The target is an acetyltransferase from Rhodobacterales.

Target sequence: MSAPAAPGQPVLTYRPLGPADAPRLHEIGSDWAVVRQLGGWPWPPDRAFTESRSKPYEGGEGFVWGVFEGGRLVGSVGVTRREIGYMFDLADRGRGIARAAVDAAIGFAFASWDWPEIRATTWADNPASARVLARAGFVHWSTRYERSKARRLPVLLHRHRLTRARWEAGR

Starting antibody Fv, numbered sequentially along each chain: VH: EVKLQESGGGLVQPGGSMKLSCVASGFDIYFAFLSWVRQSPEKGLEWVAEIKAKAVKYATHYAESVKGKFIISRDDSKSRLYLQMNSLRAEDTGIYYCVLNDYVNGYFAYWGQGTSVTVSS VL: DIQLTQSPAFMAASPGEKVTITCSVSSSVSNRKFHWYQQKSETSPKPWIYGASKLASGVPVRFSGSGSGTSYSLTISSMEAEDAATYYCQQSTFKPKTFGGGTKLEIK

Backbone model:
């Protein structure tokens, strides 16, 4: 909400997810092209799981935002356990939404807590997500095979990090 | 459209107390960082206090000049921000603004119109 | 606390004139954490330039900001009557956040 959008970027609003968001969140989470690129979302789609995520985050430090454009839910972004994660409707791809949401979430996280860094992961066959993270200042630091929950097999996983010092210096 | 509207100012004697209120609309207060900033001819613009979002357990911070005598608080269910001012002195005279912080860059993104506080001996 | 010293404290400019307002900071601050506000009579300050050089929403392109470290400036390429106001600089690198004393700009 508080960070202004760069010129030419989408106008987004952020709020906690609630039960009324579950149907739309489930639509996003029922697209294999989306879910195969996530680490913590089930496949096949599980409505009970989606409903469990359609409420304010209540774990220790951290947060999860619903991401809205014109009142319509287009995805979510959060930083929990000092790791950023996000998912967005494939139909909304290519309009700078993920970049704007990731930038805002990083800013909120570093403003809220004294964390020295934020972590992220991307599957190697998702270069678009790696580019979003790179543009936000994340630095790739390792790659290894990890079991994908949704795909049920080992997949090459890139590990990224963004230190507070680097975030303060860049943008 | 973001709107912030202060109330509760007025004239008060030195040593007195006063509680300012601010009604907020047009944004989701749940993730908002809110501040009070004051303005006087002698000291210009001066940040007074900040209260962070619920996710940060409403952590508060105060300017040294008001620490121990002012208390910032908020009621998200009513979309309100408060400033309880105690032990007021002439130097606390000024216009008090309710502001919505930009937490990424640290500037004060939206301001109310202000409420006037006069501490007159 | 970080002190910001604005220069000049007062100035007047004719329509079309180039205007430069400076802000000197007592310790080096980050560009990203340096900002300008415009305040007109009887109104609250408005964000004008943030992160040293980025224009806030609705600010005319004749305004620009520059600088780094301990020295920053706000420039109006061609003065217009509506630009008459008081301009304040502000840093948010160090706590507490602090403001300059203001530069009152008038139209001739």
């Amino acid at each position: 909400m508080s960070a202004p959008a760069a010129p030419g970027q989408p106008v987004l609003t952020y709020r906690p997810l609630g039960p009324a968001d579950a149907p739309r969140l489930h639509e996003i989470g029922s697209d294999w092209a989306v879910v195969r690129q996530l680490g913590g979302w089930p496949w096949p789609p599980d409505r009970a799981f989606t409903e469990s995520r359609s409420k304010p985050y209540e774990g220790g430090e951290g947060f999860v935002w619903g991401v809205f454009e014109g009142g319509r839910l287009v995805g979510s972004v959060g930083v929990t356990r000092r790791e950023i994660g996000y998912m967005f409707d494939l139909a909304d791809r290519g309009r700078g939404i993920a970049r704007a949401a990731v930038d805002a979430a990083i800013g909120f996280a570093f403003a809220s807590w004294d964390w020295p860094e934020i972590r992220a992961t991307t599957w190697a066959d998702n270069p678009a997500s790696a580019r979003v993270l790179a543009r936000a200042g994340f630095v790739h630091w390792s790659t290894r095979y990890e079991r994908s929950k949704a795909r049920r097999l080992p997949v090459l996983l890139h590990r990224h990090r963004l230190t507070r010092a680097r975030w303060e210096a860049g943008r | 459209e973001v709107k912030l509207q202060e109330s509760g100012g007025g004239l008060v004697q030195p040593g007195g107390s006063m509680k300012l209120s601010c009604v907020a609309s047009g944004f989701d207060i749940y993730f908002a960082f809110l501040s009070w900033v004051r303005q006087s001819p002698e000291k210009g613009l001066e940040w007074v206090a900040e209260i962070k979002a619920k996710a940060v357990k409403y952590a508060t911070h105060y300017a040294e000049s008001v620490k121990g005598k002012f208390i910032i608080s908020r009621d998200d269910s009513k979309s309100r921000l408060y400033l309880q001012m105690n032990s007021l002195r002439a130097e606390d005279t000024g216009i008090y603004y309710c502001v919505l912080n930009d937490y990424v860059n640290g500037y004060f993104a939206y301001w109310g119109q202000g409420t006037s506080v006069t501490v007159s001996s | 606390d970080i002190q910001l010293t604005q220069s000049p404290a007062f100035m007047a400019a004719s329509p079309g004139e180039k205007v430069t307002i400076t802000c000197s900071v007592s310790s080096s601050v980050s560009n990203r954490k340096f900002h300008w506000y415009q305040q007109k009579s009887e109104t609250s300050p408005k964000p004008w330039i943030y992160g040293a050089s980025k224009l806030a929403s609705g600010v005319p392109v004749r305004f620009s900001g520059s600088g780094s470290g301990t020295s920053y400036s706000l420039t109006i390429s061609s003065m217009e009557a509506e630009d008459a106001a008081t301009y304040y600089c502000q840093q948010s690198t160090f706590k507490p956040k602090t403001f300059g004393g203001g530069t009152k700009l008038e139209i001739k």

All structures and binding effects here are computed, not measured, and may be mistaken.

## Design 1: VH F31W/A53S/Y103H and VL R32D

In the starting Fv, VH Phe31 lies against target Arg15, Pro16, Trp65 and Phe108. VH Ala53 also meets Phe108, and VH Tyr103 covers target Gly107, Phe108 and Ala111. VL Arg32 hydrogen-bonds to the backbone of target Glu168 and rests against Gly170 and the like-charged Arg171.

With all four mutated, the design ranks far worse and is dropped. The Fv cannot be placed reliably on the target, so there are no new contacts to interpret. Changing three neighbors of target Phe108 at once may be costly, but no single mutation can be blamed.

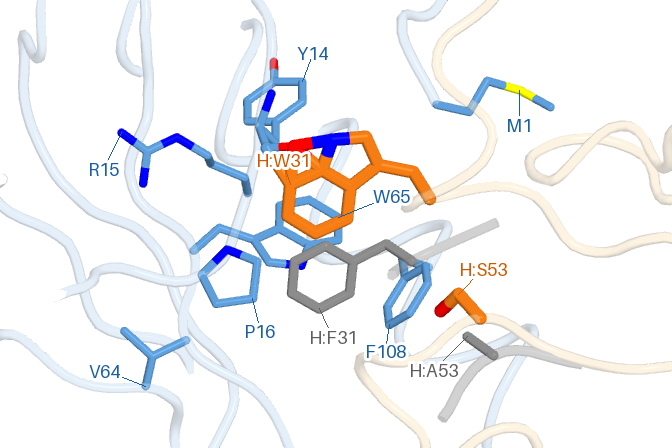
VH F31W and A53S near target Pro16, Trp65 and Phe108, with old side chains in gray, new ones in orange and target residues in blue. Throughout, dashed lines are the polar contacts of just the one model drawn; a bond that most other predictions lack is treated as absent in the text.

## Design 2: VH D28R

This mutation reverses the charge of Asp28 in CDR-H1, which only grazes target Met1, Tyr14 and Arg15. Predicted affinity falls, and the starting Fv remains the current lead. The arginine makes only glancing contact with target Thr13 and Tyr14. An acid may suit the neighborhood of target Arg15 better than a second positive charge does.

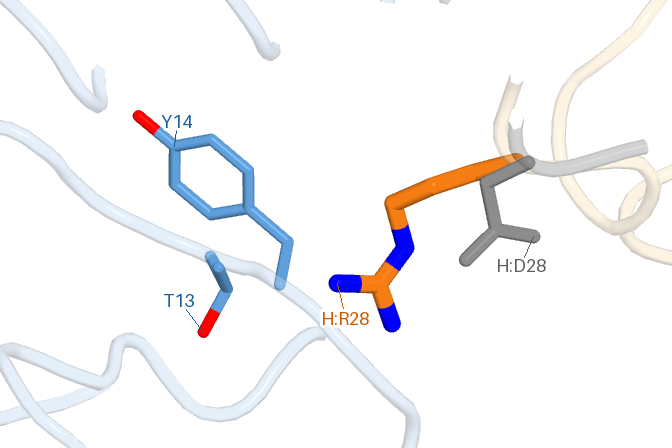
VH D28R beside target Thr13 and Tyr14, with the old binder superimposed on the new pose.

## Design 3: VH Y30L

Leucine replaces Tyr30, a CDR-H1 residue that rests on target Pro16. The design is predicted to bind far more weakly and is not kept. Leu30 finds no lasting contact with the target, and the Fv shifts. Aromatic rings stack well against proline, and a shorter, branched side chain probably cannot supply the same flat surface.

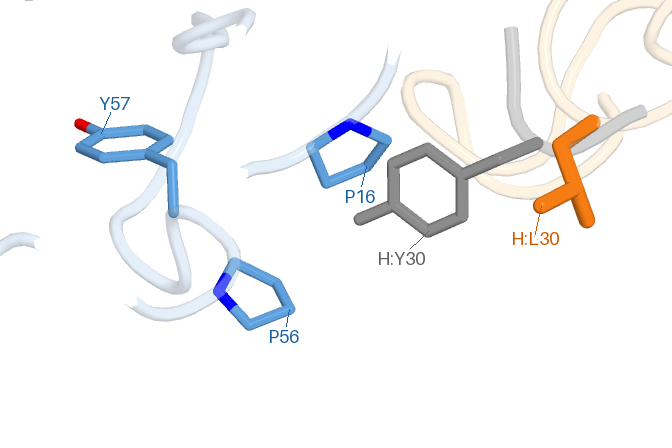
VH Y30L with target Pro16, Pro56 and Tyr57.

## Design 4: VH A55W

Ala55 in CDR-H2, which lightly brushes target Gly62 and Trp113, becomes tryptophan. Predicted affinity decreases sharply, so alanine stays. No dependable binding pose emerges. The likely problem is size, since light contact from a methyl group does not mean there is room for an indole.

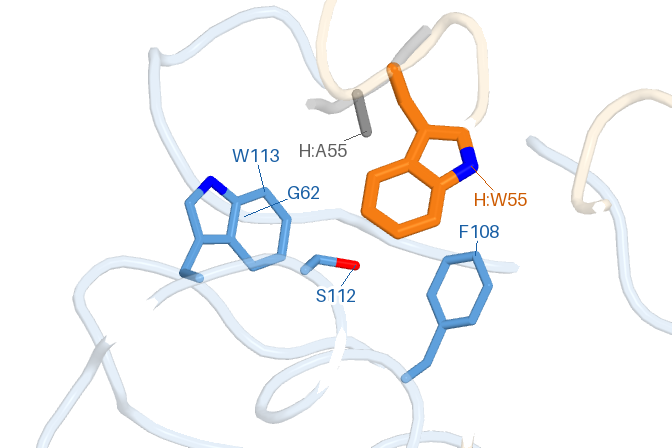
VH A55W among target Gly62, Phe108, Ser112 and Trp113.

## Design 5: VH A53P/V56G/Y103V and VL K33F

Before mutation, VH Ala53 touches target Phe108, VH Val56 sits against target Ser112 and Trp113, and VH Tyr103 spans target Gly107, Phe108 and Ala111. VL Lys33 just reaches target Trp167 and Glu168. The combination ranks worse than the current lead and is set aside.

VH Pro53 keeps the Phe108 contact, and VL Phe33 settles against Trp167 and Glu168. However, VH Gly56 only skims Ser112, and VH Val103 holds Ala111 alone. As the pose moves, VH Tyr30 loses target Pro16 while VH Phe31 gains target Met1. Reduced packing at VH positions 56 and 103 plausibly outweighs the gains, though the four effects cannot be separated.

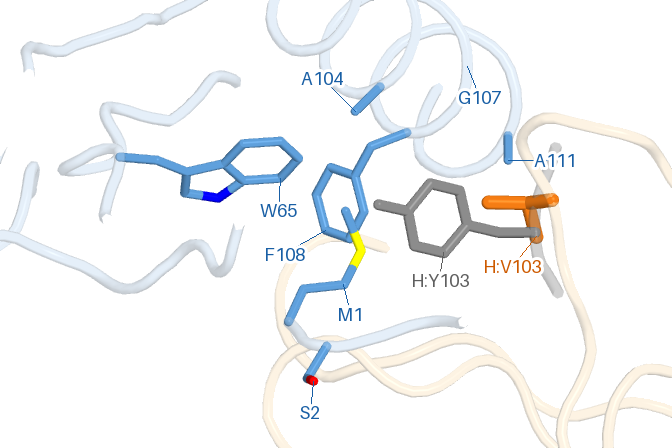
VH Y103V with target Trp65, Gly107, Phe108 and Ala111.

## Design 6: VH F31W

Here tryptophan is tested alone in place of Phe31, which nestles among target Arg15, Pro16, Trp65 and Phe108. Predicted affinity decreases, and phenylalanine is retained. Trp31 still contacts the last three but trades Arg15 for target Met1, and the Fv changes position. The larger ring seems to fit only by displacing the binder.

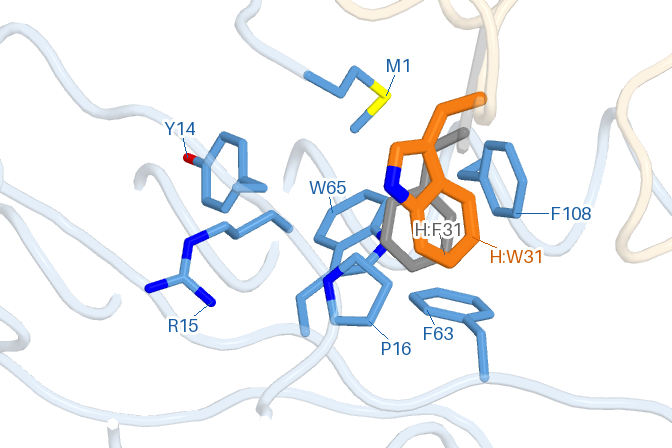
VH F31W amid target Met1, Arg15, Pro16, Trp65 and Phe108.

## Design 7: VH V56P

Proline replaces Val56, the CDR-H2 residue lying against target Ser112 and Trp113. The design ranks far better and becomes the current lead.

VH Pro56 touches the same two residues, so its contacts do not explain the gain. Proline restricts the backbone while still offering a compact nonpolar surface, and it may hold the loop in a shape that suits the end of this target helix.

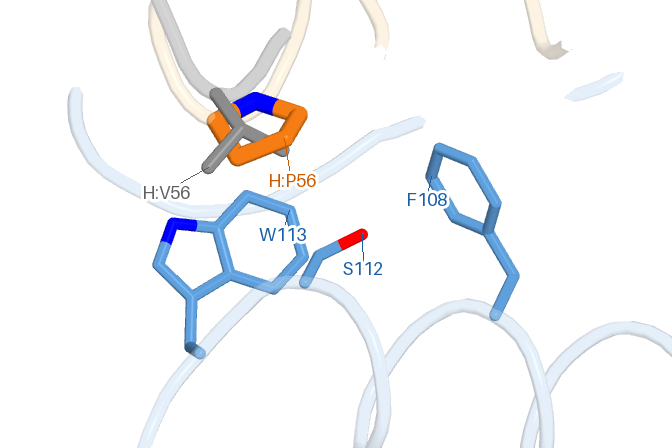
VH V56P beside target Phe108, Ser112 and Trp113.

## Design 8: VL S30F

Ser30 in CDR-L1, in marginal contact with target Glu168, becomes phenylalanine. Predicted affinity is essentially unchanged, and the mutation is not adopted. The ring lies against target Glu168 and Ala169, while VH Tyr103 gains target Trp65 and loses Ala111. The added contact may count for little because a glutamate and an alanine offer an aromatic ring little shelter.

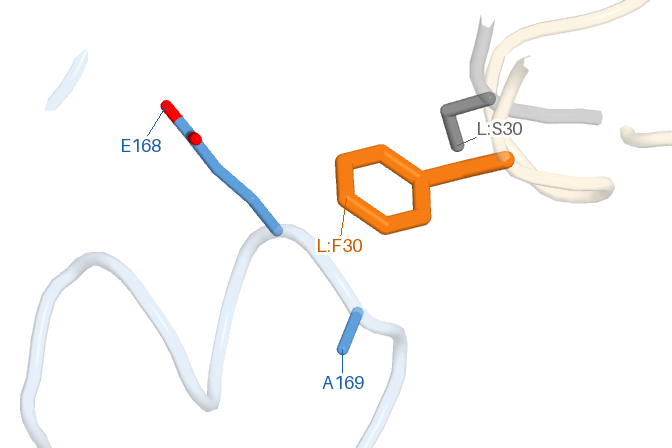
VL S30F next to target Glu168 and Ala169.

## Design 9: VH F31Y/A55V/Y103A and VL R32Q

In the current lead, VH Phe31 contacts target Tyr14, Arg15, Pro16, Trp65 and Phe108, and VH Ala55 now fits against target Phe108 and Trp113. VH Tyr103 meets target Met1, Gly107, Phe108 and Ala111, and VL Arg32 leans on target Arg171. Mutating all four makes predicted affinity fall steeply, and none of the changes is carried forward.

VH Tyr31 hydrogen-bonds to Trp65 but leaves Tyr14 and Arg15, and VH Val55 keeps the alanine's partners. VL Gln32 and VH Asn105 both form hydrogen bonds with Arg171. VH Ala103, however, scarcely reaches Ala111. In the shifted pose, VH Ala53 loses Phe108 and VL Lys33 approaches the like-charged Arg171. Loss of the Tyr103 ring is a plausible cause, although it is not isolated, and the new hydrogen bonds do not rescue the design.

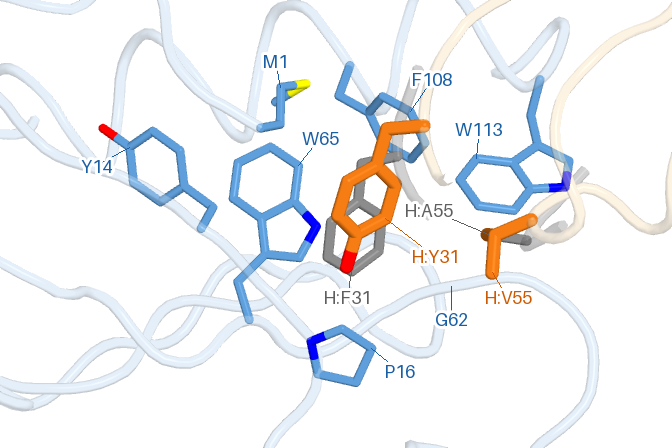
VH F31Y and A55V with target Pro16, Trp65, Phe108 and Trp113.

## Design 10: VH P56A

Alanine replaces the proline that sits against target Ser112 and Trp113. This design is predicted to bind more weakly, so proline stays.

VH Ala56 holds only Ser112. The Fv moves, and although VH Lys52 gains a hydrogen bond to the Ser112 backbone, VH Ala55 loses Trp113 and VH Phe31 loses target Pro16. These changes fit the idea that proline both supplies packing and positions the surrounding interface.

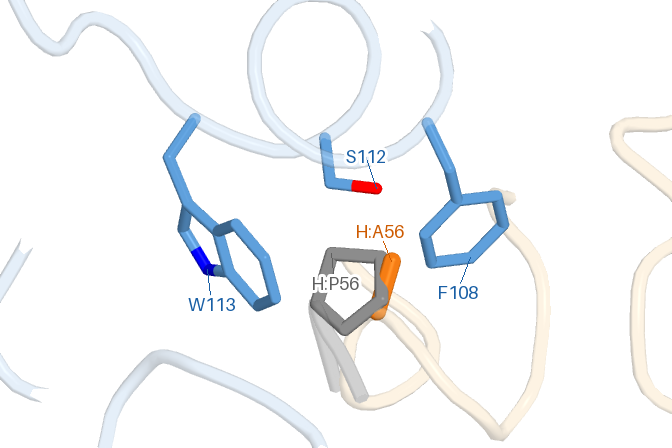
VH P56A near target Phe108, Ser112 and Trp113.

## Design 11: VH A55F

Ala55, tucked against target Phe108 and Trp113, becomes phenylalanine. The result ranks far worse than the current lead and is discarded. Phe55 keeps Trp113 but not Phe108, and VH Tyr103 loses target Ala111. Together with A55W, this suggests that a methyl group fits here and an aromatic ring is too large, even beside aromatic partners.

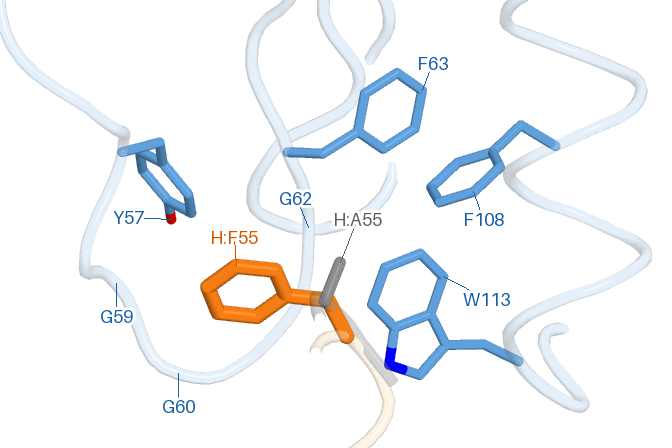
VH A55F with target Gly62, Phe63, Phe108 and Trp113.

## Design 12: VH Y110H

Histidine replaces Tyr110, a CDR-H3 residue with no persistent target contact. The design ranks about level with the current lead, which is kept. His110 does not engage the target either, so the position probably contributes little directly.

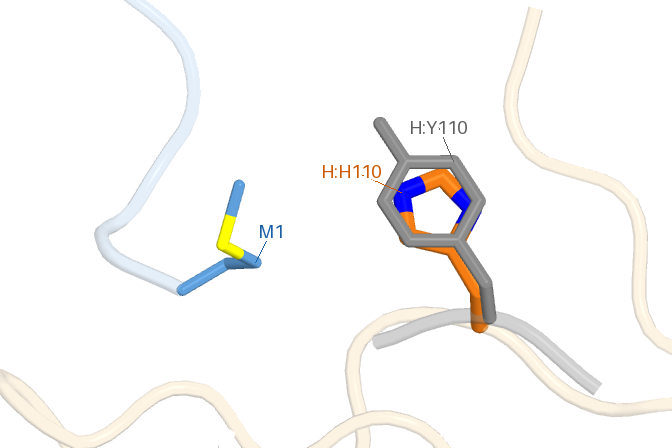
VH Y110H with target Met1.

## Design 13: VH A53P/A109I and VL N31T/K33F

VH Ala53 rests on target Phe108, and VL Lys33 grazes target Trp167. Neither VH Ala109 nor VL Asn31 touches the target consistently. With these four mutations, predicted affinity rises, and the design becomes the current lead.

VH Pro53 stays on Phe108, VH Ile109 reaches target Ala3, and VL Phe33 lies against target Trp167 and Glu168. VL Thr31 remains unengaged. VH Lys52 now contacts target Ser112 and hydrogen-bonds to its backbone, while VH Tyr103 exchanges target Ala111 for Ser2.

Added nonpolar contact at both ends of the target chain may explain the gain, but no mutation can take individual credit. A53P and K33F also appear in Design 5, which points toward V56G or Y103V as the liability there, although the backgrounds differ.

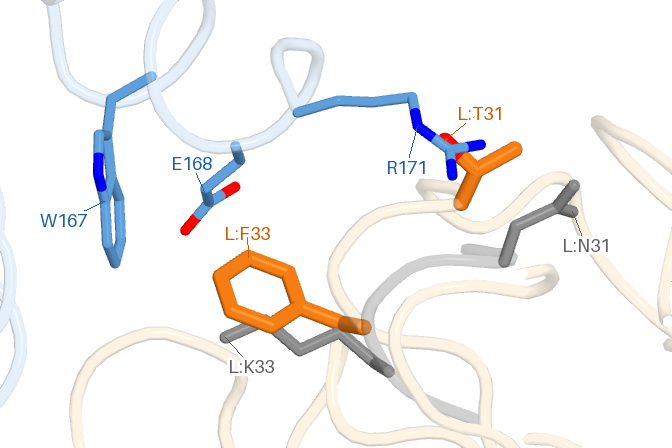
VL K33F and N31T with target Trp167, Glu168 and Arg171.

## Design 14: VH F27L

Phe27 in CDR-H1, which contacts target Met1, becomes leucine. Predicted affinity holds about steady, and the current lead keeps phenylalanine. Leu27 still meets Met1, and VH Ile109 picks up target Pro4. The flexible methionine appears to accept either an aromatic or an aliphatic partner.

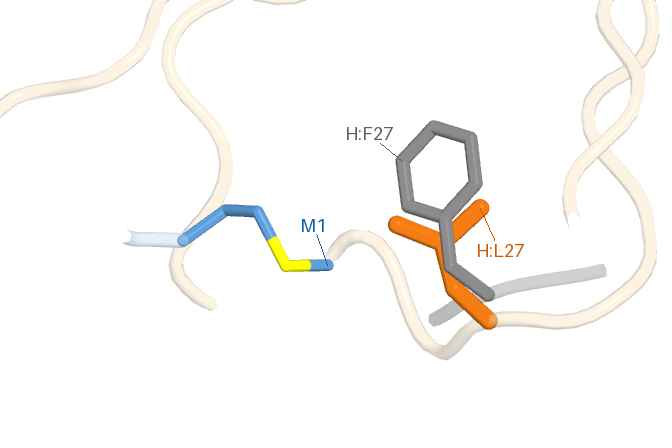
VH F27L beside target Met1.

## Design 15: VH N105Y

Tyrosine replaces Asn105 in CDR-H3, which has no stable contact with the target. The design is predicted to bind more tightly, and the mutation is kept. Tyr105 only brushes target Arg171. Aromatic rings can pair favorably with arginine, but so faint a contact does not account for the result.

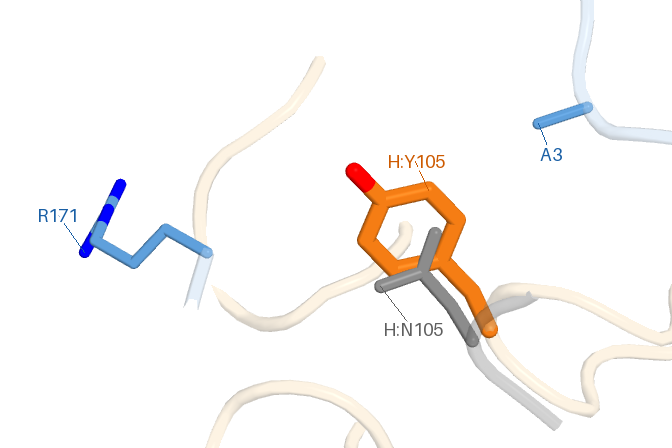
VH N105Y with target Ala3 and Arg171.

## The final design and what the target favors

Design 15 is the best overall and ranks far better than the starting Fv, with a confidently modeled interface. It carries VH A53P/V56P/N105Y/A109I and VL N31T/K33F.

Final sequence: VH: EVKLQESGGGLVQPGGSMKLSCVASGFDIYFAFLSWVRQSPEKGLEWVAEIKPKAPKYATHYAESVKGKFIISRDDSKSRLYLQMNSLRAEDTGIYYCVLNDYVYGYFIYWGQGTSVTVSS VL: DIQLTQSPAFMAASPGEKVTITCSVSSSVSTRFFHWYQQKSETSPKPWIYGASKLASGVPVRFSGSGSGTSYSLTISSMEAEDAATYYCQQSTFKPKTFGGGTKLEIK

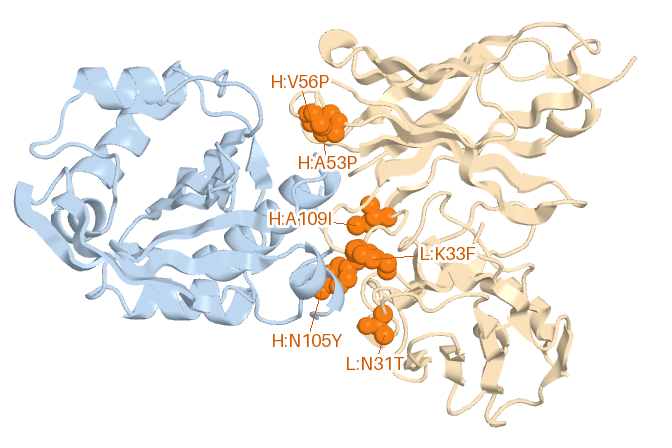
The final complex, with the target in pale blue, the binder in pale orange and side chains that differ from the start as orange spheres.

The predictions favor a close, largely aromatic fit around target Pro16, Trp65 and the helix bearing Phe108. VH Tyr30 is preferred to leucine, and VH Phe31 to tryptophan. VH Phe33, which is never varied, and VH Tyr103 cover the helix. Every design that replaces Tyr103 ranks worse, though each includes other mutations.

Near target Ser112 and Trp113, the predictions favor a compact, constrained CDR-H2. Proline at VH 56 gives the clearest single gain, VH 55 does best as alanine, and proline is compatible at VH 53. VH Lys52 supplies hydrogen bonds to the backbone of target Ala111 and Ser112.

At the edges, the favored design places VL Phe33 against target Trp167 and VH Ile109 against target Pro4, though their benefit is seen only as part of a group. VL Ser30 and Arg32 hydrogen-bond to the target's C-terminal backbone, and VH Asp102 to the backbone of target Ala3. Tyrosine is preferred to asparagine at VH 105, while the mutations tried at VH 27, VH 110 and VL 30 make little difference.

The predictions argue against aromatic bulk at VH 55, arginine at VH 28, trimming VH Pro56 to alanine, and giving up the starting aromatic residues at VH 30, 31 and probably 103.